A methionine lies on a strand of the target, a gamma-glutamylcyclotransferase AIG2-like domain-containing protein from Chitinophagaceae, in a site that two helices of a 63-residue minibinder are modelled to cover. All structures and effects on binding described here come from a structure prediction model's assessment of the interface, not from measurement.

Target sequence: MTNLMQPDIYRLFVYGSLRSGFHNSVYNYISRYFVFDGMGTVQGKLFDMGEYPAAIPCTEEYFIIGELYHIAQVEEFGWVMEQLDDYEGLLVEPGGIPLYRRELVNVLFKNTAVTSWMYWYNRPVTNEPRIESGDYVAYKMRIGK

Starting binder: MMTLEEAIAKMTDDEVVEKVEGASEKIAELLAQGYGYEDLEPYFEILDAAHEKFEKEKEEEEQ

Folding the sequences together gives this model.
Amino acid sequence: MTNLMQPDIYRLFVYGSLRSGFHNSVYNYISRYFVFDGMGTVQGKLFDMGEYPAAIPCTEEYFIIGELYHIAQVEEFGWVMEQLDDYEGLLVEPGGIPLYRRELVNVLFKNTAVTSWMYWYNRPVTNEPRIESGDYVAYKMRIGK
Amino acid sequence: MMTLEEAIAKMTDDEVVEKVEGASEKIAELLAQGYGYEDLEPYFEILDAAHEKFEKEKEEEEQ
């Protein structure tokens, strides 16, 4: 599936290490170029991979809780996303499997569905535990950190 | 009458995390049952308030 014919979308939905609750250098990058719009949900399953989360799209009634943002300066979106793509492991050696992939999704936000970019996990999930709440930040804070 | 933001601000970090996880679980449960936004809104308000608290703490940390 390609999104080359899609309209330009300047929103980003984050659910993992890019979320505000981790206060790391990557979140500082997000907060520098994006403006927070509010909390929302995306249909999908969320798993604990130990060092990072895995969001997997699904048709079942499972949901992921996350933060919705929009770019502060529209003209900067392209290069800002190139840096995030690099960080999220989309750029791999020939024949490699990217760690994450970026796709457009519908986010339930307030009383409407809005289109946003999101990073899905792009490798297999086998025996890792599913995060029942769909909220990675709350989950990680509760279990010890 | 105390606002949600005022209530969240008085909580310890552990209390906020528990409140947020409970709200997220309820949102997931209600969405799976087909409930609309009106029934989810109070729980999203909790999540938004918690986010605001964390952002305020970050700003104070940066001074």
């Amino acid at each position: 599936m390609t999104n080359l014919m899609q309209p330009d979308i300047y929103r980003l939905f984050v659910y993992g290490s890019l979320r505000s609750g981790f206060h790391n250098s990557v979140y500082n990058y997000i907060s520098r170029y994006f403006v927070f719009d509010g909390m929302g949900t995306v249909q999908g399953k969320l798993f604990d991979m130990g060092e990072y989360p895995a969001a997997i799209p699904c048709t079942e009634e499972y949901f992921i809780i996350g933060e919705l943002y929009h770019i502060a300066q529209v003209e900067e979106f392209g290069w800002v996303m190139e840096q995030l793509d690099d960080y999220e492991g989309l750029l791999v050696e020939p024949g490699g499997i990217p760690l994450y992939r970026r796709e457009l999704v519908n986010v339930l936000f307030k009383n409407t569905a809005v289109t946003s970019w999101m990073y899905w996990y792009n490798r297999p999930v086998t025996n890792e535990p599913r995060i029942e709440s769909g909220d990675y930040v709350a989950y990680k804070m509760r279990i010890g950190k | 009458m105390m606002t949600l933001e005022e209530a969240i601000a008085k909580m310890t970090d552990d209390e906020v995390v528990e409140k947020v996880e409970g709200a997220s679980e309820k949102i997931a449960e209600l969405l799976a049952q087909g409930y609309g936004y009106e029934d989810l809104e109070p729980y999203f308000e909790i999540l938004d308030a918690a986010h605001e608290k964390f952002e305020k703490e970050k700003e104070e940390e940066e001074q």

That methionine is Met39. The binder's third helix meets it with Phe44, Leu47 and Asp48, while the second helix runs from target Met141 and Arg142 to target Phe63. Each mutant is made from the best design so far, the incumbent, and compared with it. Substitutions are always in the binder and carry forward only when a mutant becomes the incumbent.

With arginine in place of Glu21 and glycine in place of Leu47, predicted affinity falls. A salt bridge to target Arg142 becomes a meeting of like charges, and glycine leaves target Met39 almost untouched. Either loss could be responsible.

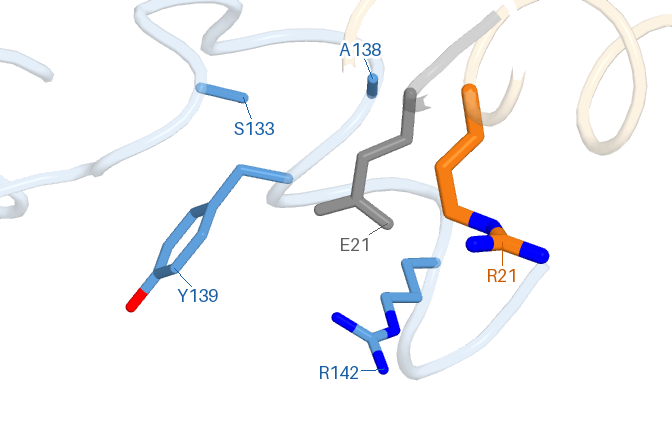
Arginine (orange) in place of Glu21 (gray), with target Ala138 and Arg142 (blue). Here and below, any dashes link polar atoms that lie close in one sampled model; some don't hold up in repeat predictions, and the text doesn't count them.

Aspartate in place of Glu25 and leucine in place of Phe44 give a mutant predicted to bind worse. Asp25 trades contact with target Ser133 for a salt bridge to Arg142. Leucine only grazes target Met39, where the ring covered Met39, Gly40 and Thr41, and the new bridge apparently cannot compensate.

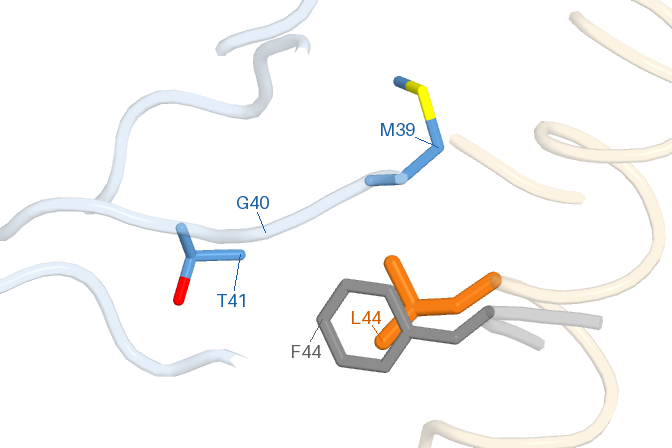
Leucine in place of Phe44, beside target Met39, Gly40 and Thr41.

Methionine in place of Leu31, with valine in place of Phe44, reduces predicted binding. Methionine keeps target Thr41 and Phe63 but loses Leu108, and valine scarcely reaches target Met39. This stretch of strand, with no side chain at its glycine, seems to suit a broad ring.

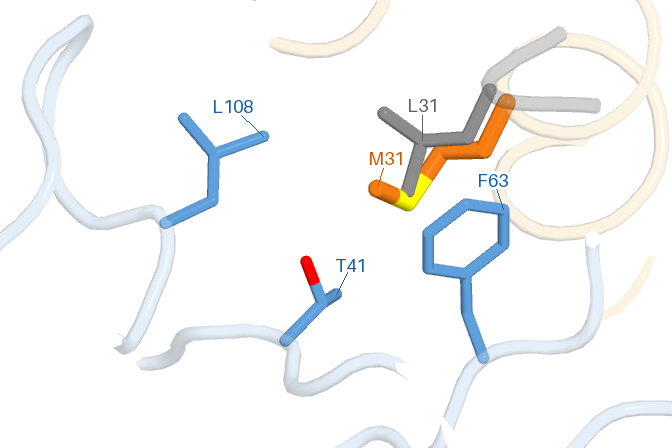
Methionine in place of Leu31, with target Thr41, Phe63 and Leu108.

A mutant with phenylalanine in place of Ile27 and serine in place of Leu31 is expected to be a far weaker binder, and cannot be placed reliably on the target. The ring may crowd target Ile65, against which isoleucine rested, while small, polar serine probably cannot fill leucine's largely nonpolar niche.

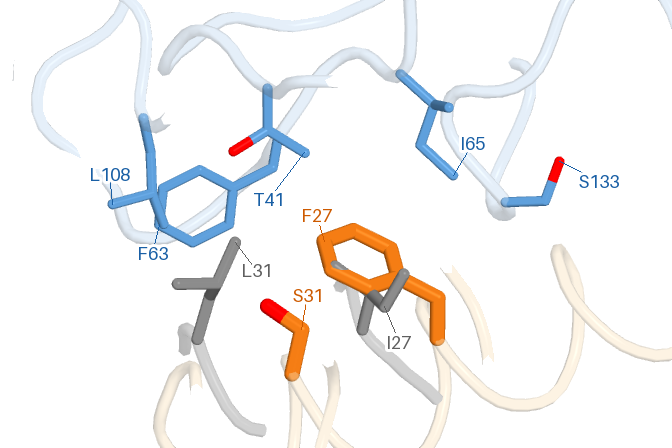
Serine in place of Leu31 and phenylalanine in place of Ile27, near target Thr41, Phe63 and Ile65.

Valine in place of Ile27 and serine in place of Glu55 leave predicted binding essentially unchanged, so the incumbent stays. Valine still rests on target Ile65. The hydrogen bond from Glu55 to target Tyr27 disappears, perhaps offset by a new one from binder Glu62 to target Asn28.

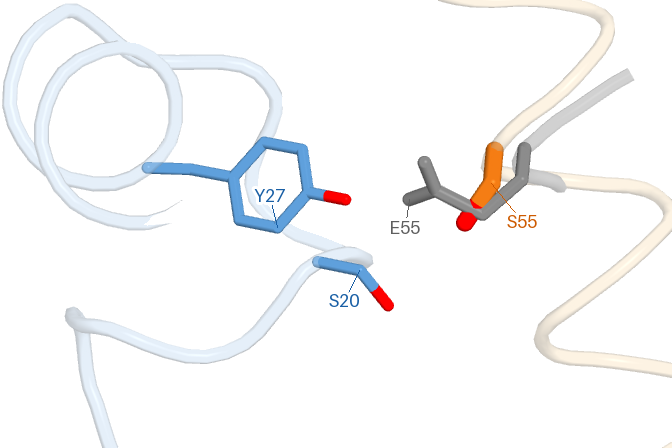
Serine in place of Glu55, with target Ser20 and Tyr27.

The next mutant has aspartate in place of both Glu25 and Phe54, methionine in place of Ile27 and histidine in place of Lys58. It is predicted to bind more weakly. The original residues touched target Ser133, Met141, Ile65, Tyr27 and Asn28, but the new pose is too uncertain to show which contacts suffer.

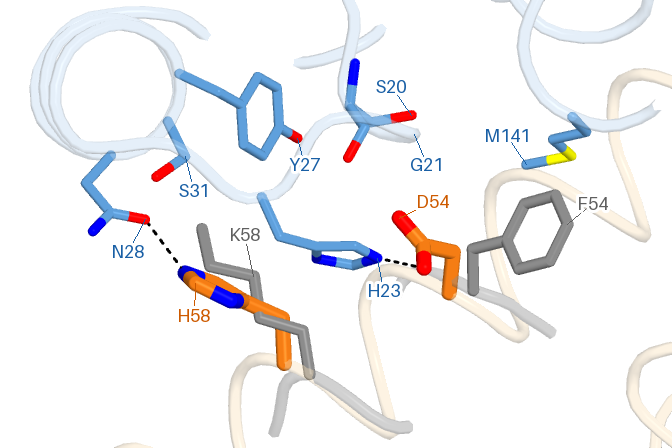
Histidine in place of Lys58 and aspartate in place of Phe54, near target Tyr27, Asn28 and Met141.

With isoleucine in place of Ser24 and tyrosine in place of His51, predicted affinity falls sharply, and no dependable pose emerges. Serine hydrogen-bonded to target Asp135, and histidine to target Ser20 and Glu67. Larger side chains may not fit these polar spots.

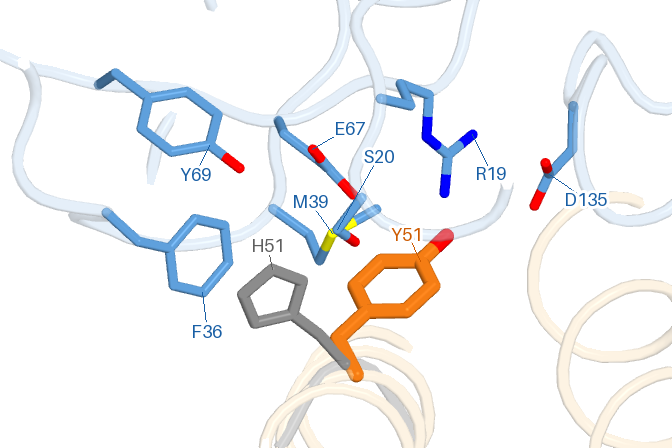
Tyrosine in place of His51, laid onto the earlier design's pose, with target Ser20, Phe36 and Glu67.

Tyrosine in place of His51 returns alongside asparagine in place of Ser24, alanine in place of Leu31 and glutamine in place of Leu47. This mutant is predicted to bind far worse. Its placement is unresolved, though it plausibly disturbs the same hydrogen bonds while giving up the nonpolar surface of both leucines.

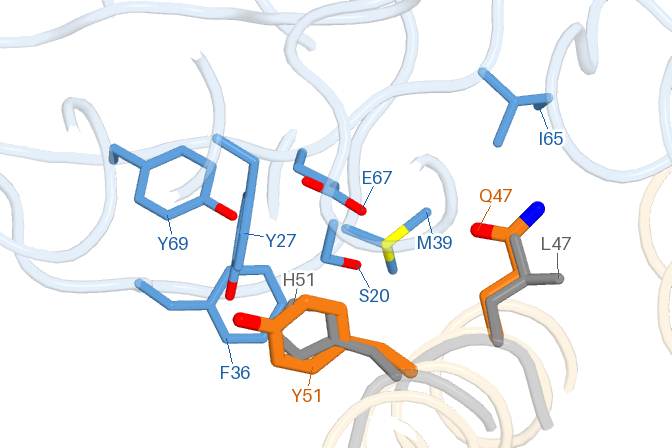
Tyrosine in place of His51 and glutamine in place of Leu47, near target Phe36, Met39 and Glu67.

Phenylalanine in place of Val17 and arginine in place of Phe54 improve predicted binding, making this mutant the incumbent. Phe17 adds target Ala138 to valine's contacts with Met141 and Arg142. Arg54 leaves target Met141 for a hydrogen bond to Ser20 and a salt bridge to Glu67, despite the like charge of target Arg19 nearby, and binder His51 loses its bond to Glu67. Neither substitution can be credited alone.

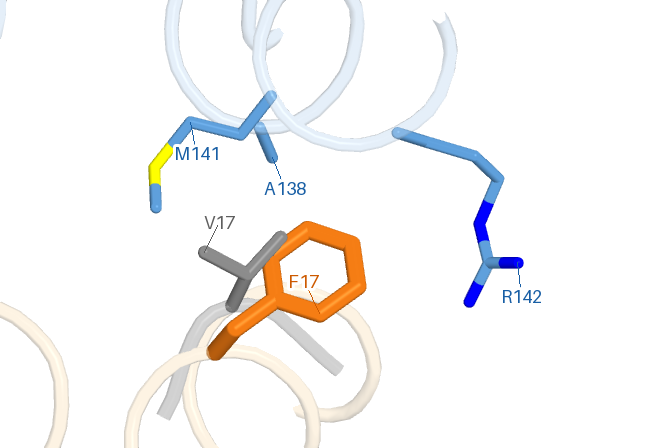
Phenylalanine in place of Val17, with target Ala138, Met141 and Arg142.

With glutamate in place of Phe17 and arginine in place of Leu31, predicted binding is greatly reduced. There is no trustworthy pose to inspect, but both substitutions put charge where nonpolar side chains lay against the target, and burying charge is generally costly.

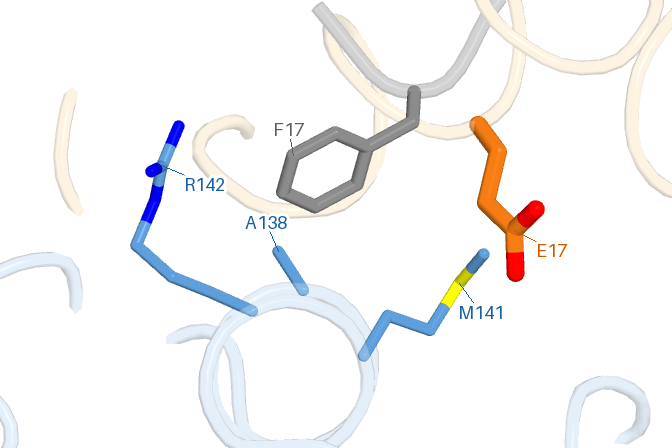
Glutamate in place of Phe17, overlaid on the earlier design's pose, with target Ala138, Met141 and Arg142.

Methionine in place of Leu31 and phenylalanine in place of Asp48 are expected to make a much weaker binder, whose position is left uncertain. Phenylalanine's side chain cannot reproduce aspartate's hydrogen bond to the backbone of target Met39, a likely cost, although methionine may contribute.

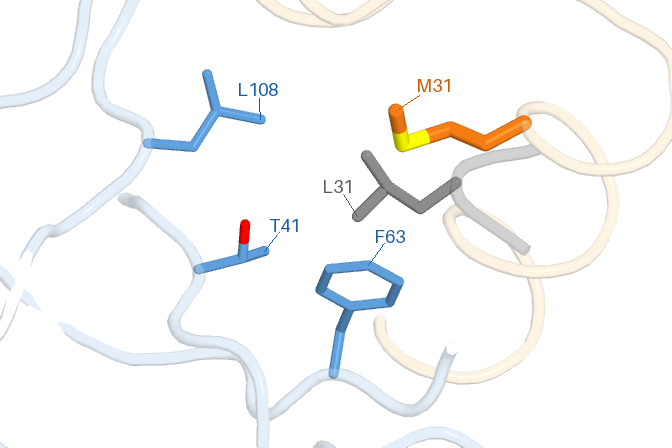
Methionine in place of Leu31, laid onto the earlier design's pose, with target Thr41, Phe63 and Leu108.

With valine in place of Phe17 and leucine in place of Asp48, predicted affinity falls steeply, and the binder finds no convincing position. Since valine was accommodated in the starting design, suspicion rests mainly on losing the bond to the target's Met39 backbone.

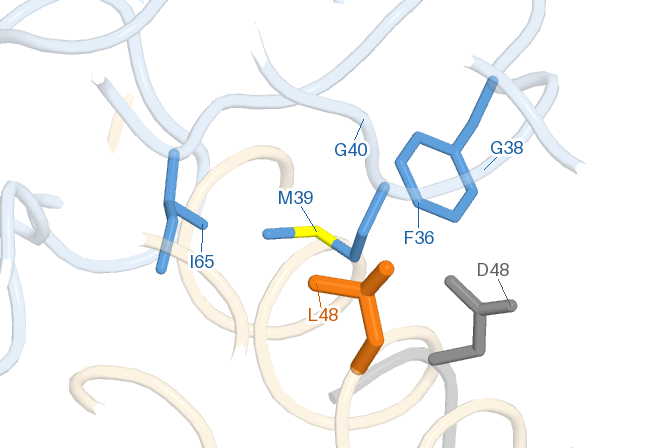
Leucine in place of Asp48, overlaid on the earlier design's pose, near target Gly38, Met39 and Gly40.

A mutant with asparagine in place of Ala28 and arginine in place of Ala32 is predicted to bind more tightly and becomes the incumbent. Ala28 touched target Ser133, and Ala32 hardly reached the target. Binder Asn28 now lies against target Phe63 and hydrogen-bonds to the backbones of Phe63 and Ser133, while Arg32 bonds to the backbone of target Glu61. The gain probably comes from engaging loop backbone groups that a methyl side chain cannot satisfy.

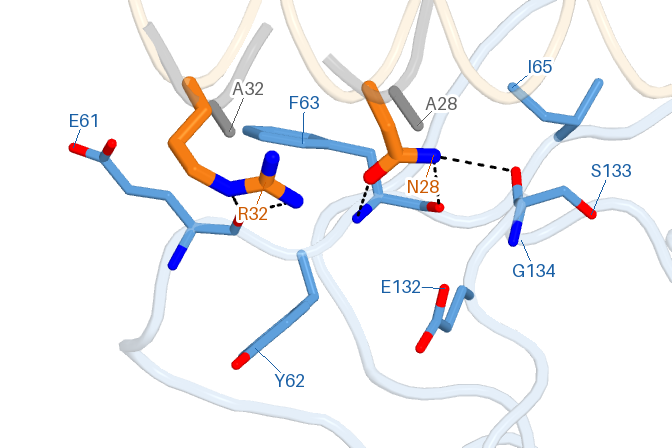
Asparagine in place of Ala28 and arginine in place of Ala32, with target Glu61, Phe63 and Ser133.

Tryptophan in place of Ile27, with methionine in place of Leu40, greatly reduces predicted binding and leaves the pose in doubt. Leu40 only brushed target Leu108, so the likelier cause is a bulky ring beside target Ile65, in keeping with the phenylalanine mutant at position 27.

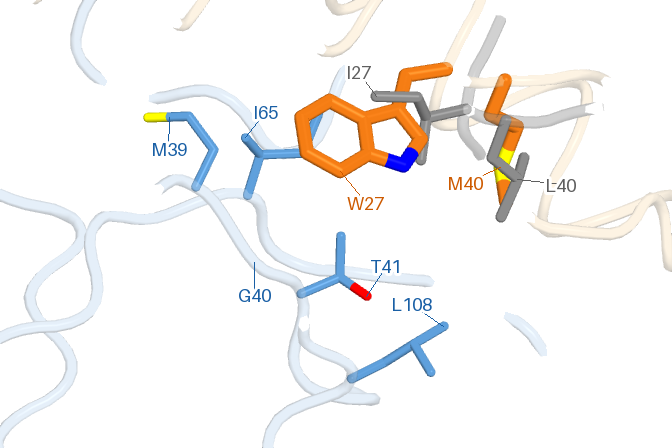
Tryptophan in place of Ile27 and methionine in place of Leu40, near target Ile65 and Leu108.

Given tryptophan in place of Asn28 and lysine in place of Arg32, the design is predicted to bind far more weakly. Tryptophan bonds to the backbone of target Glu132, but the bonds to target Phe63, Ser133 and Glu61 vanish, and lysine makes only glancing contact. Keeping the positive charge at position 32 does not rescue the pair.

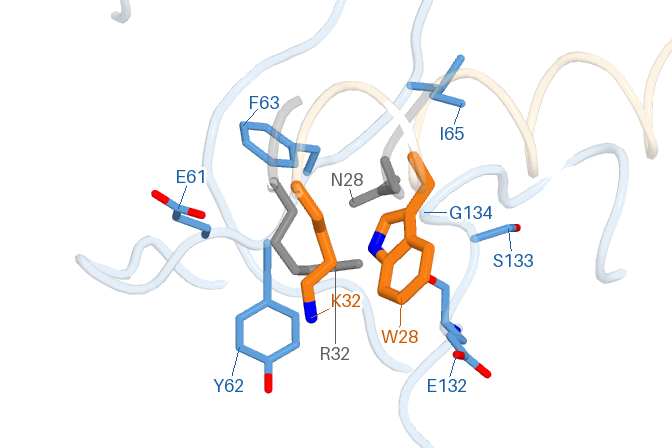
Tryptophan in place of Asn28 and lysine in place of Arg32, with target Glu61, Phe63 and Glu132.

With phenylalanine in place of Leu31 and arginine in place of Tyr37, predicted affinity falls a long way. Phe31 retains target Thr41, Phe63 and Leu108, and Arg37 retains target Lys110 and Asn111 while adding Leu108. The contacts do not explain this result.

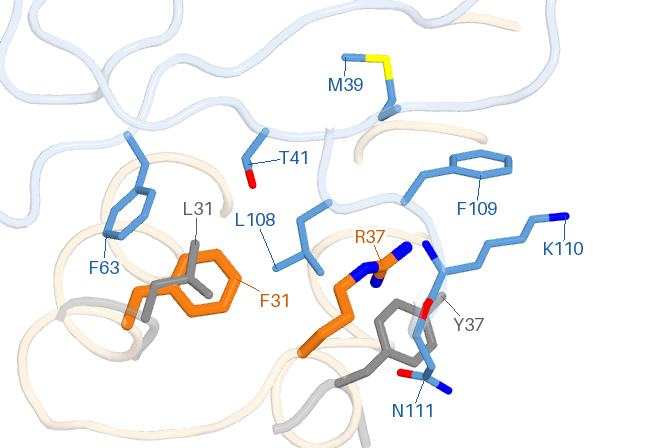
Phenylalanine in place of Leu31 and arginine in place of Tyr37, near target Phe63, Leu108 and Lys110.

Valine in place of Ser24 and phenylalanine in place of Asp48 yield a mutant predicted to bind much worse. Valine touches target Ser133 and Asp135, and phenylalanine touches target Phe36, but the hydrogen bonds to Asp135 and the Met39 backbone are gone. Nonpolar contact appears to be a poor exchange for them.

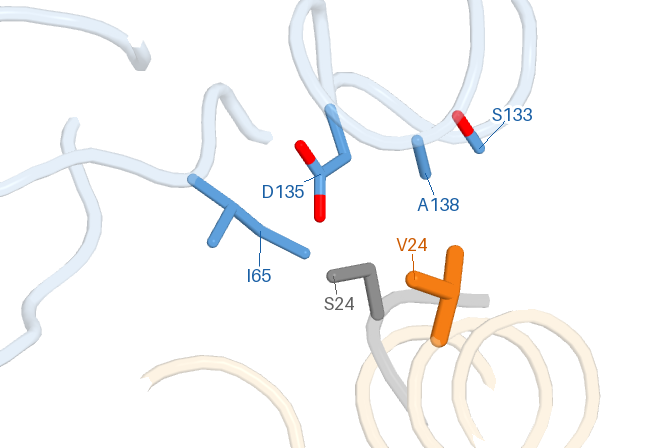
Valine in place of Ser24, with target Ile65, Ser133 and Asp135.

Another mutant combines alanine in place of Tyr35, lysine in place of Glu41, alanine in place of Glu55 and phenylalanine in place of Lys58. Predicted affinity rises, and it takes over as incumbent. Positions 35 and 41 make no steady target contact before or after, and Ala55 gives up the hydrogen bond to target Tyr27. Phe58 loses lysine's bond to target Asn28 but lies against target Asn24 and Tyr27, while binder Phe17 gains target Val137. The new aromatic contact is a plausible cause, though no mutant isolates it.

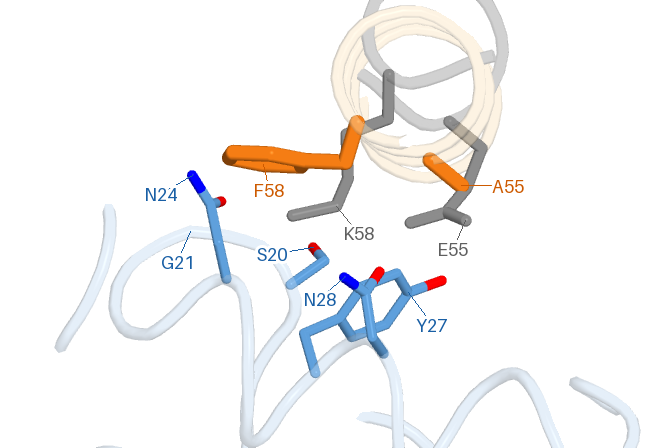
Phenylalanine in place of Lys58 and alanine in place of Glu55, with target Asn24, Tyr27 and Asn28.

Leucine in place of both Ser24 and His51 is expected to give a weaker binder. Serine's hydrogen bond to target Asp135 is lost, as is the bond to target Glu67 that histidine has regained in the incumbent. Leu24 touches target Ser133 and Asp135, Leu51 only skims its neighbours, and the binder shifts, suggesting that the polar pair helps set its position.

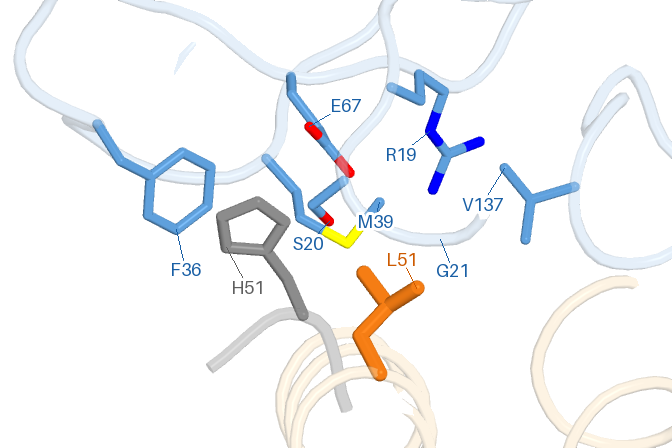
Leucine in place of His51, near target Ser20, Phe36 and Glu67.

The best design overall is therefore the incumbent carrying Phe17, Asn28, Arg32, Ala35, Lys41, Arg54, Ala55 and Phe58. It is predicted to bind far better than the starting binder, and its interface is modelled with confidence.

Final binder: MMTLEEAIAKMTDDEVFEKVEGASEKINELLRQGAGYEDLKPYFEILDAAHEKRAKEFEEEEQ

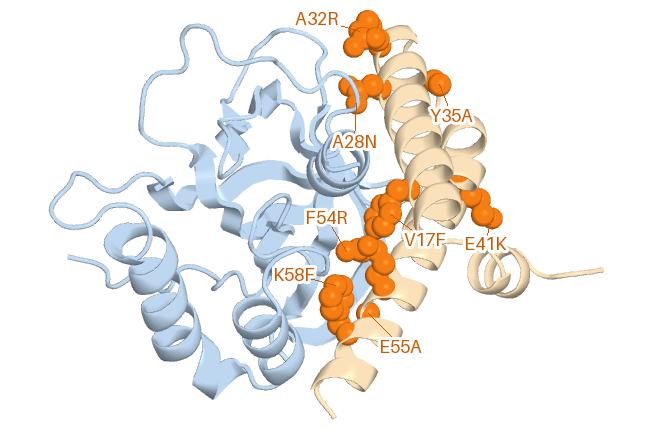
The whole final complex, with the target pale blue, the binder pale orange and side chains that differ from the start as orange spheres.

The predictions favor a closely fitted nonpolar centre: an aromatic ring at binder position 44 across target Met39 to Thr41, leucine at 47 beside Met39, a modest branched side chain at 27 against target Ile65, and leucine at 31 among target Thr41, Phe63 and Leu108. Around it they favor specific polar partners, with binder Ser24 for target Asp135, His51 for Glu67, Glu21 for Arg142, and binder Asp48, Asn28 and Arg32 for the target's backbone.

At the edges, the favored design has aromatic rings: Phe17 on target Val137 and Met141, Tyr37 on target Lys110 and Asn111, and Phe58 on target Asn24 and Tyr27. Position 55 appears tolerant, and Arg54 is not among the final design's steady contacts. The predictions argue against bulky rings at 27 or 28, smaller side chains at 44 or 47, charge at 17 or 31, a positive charge facing target Arg142, and nonpolar replacements at 24, 48 or 51. Because every mutant combines substitutions, each of these preferences remains an inference.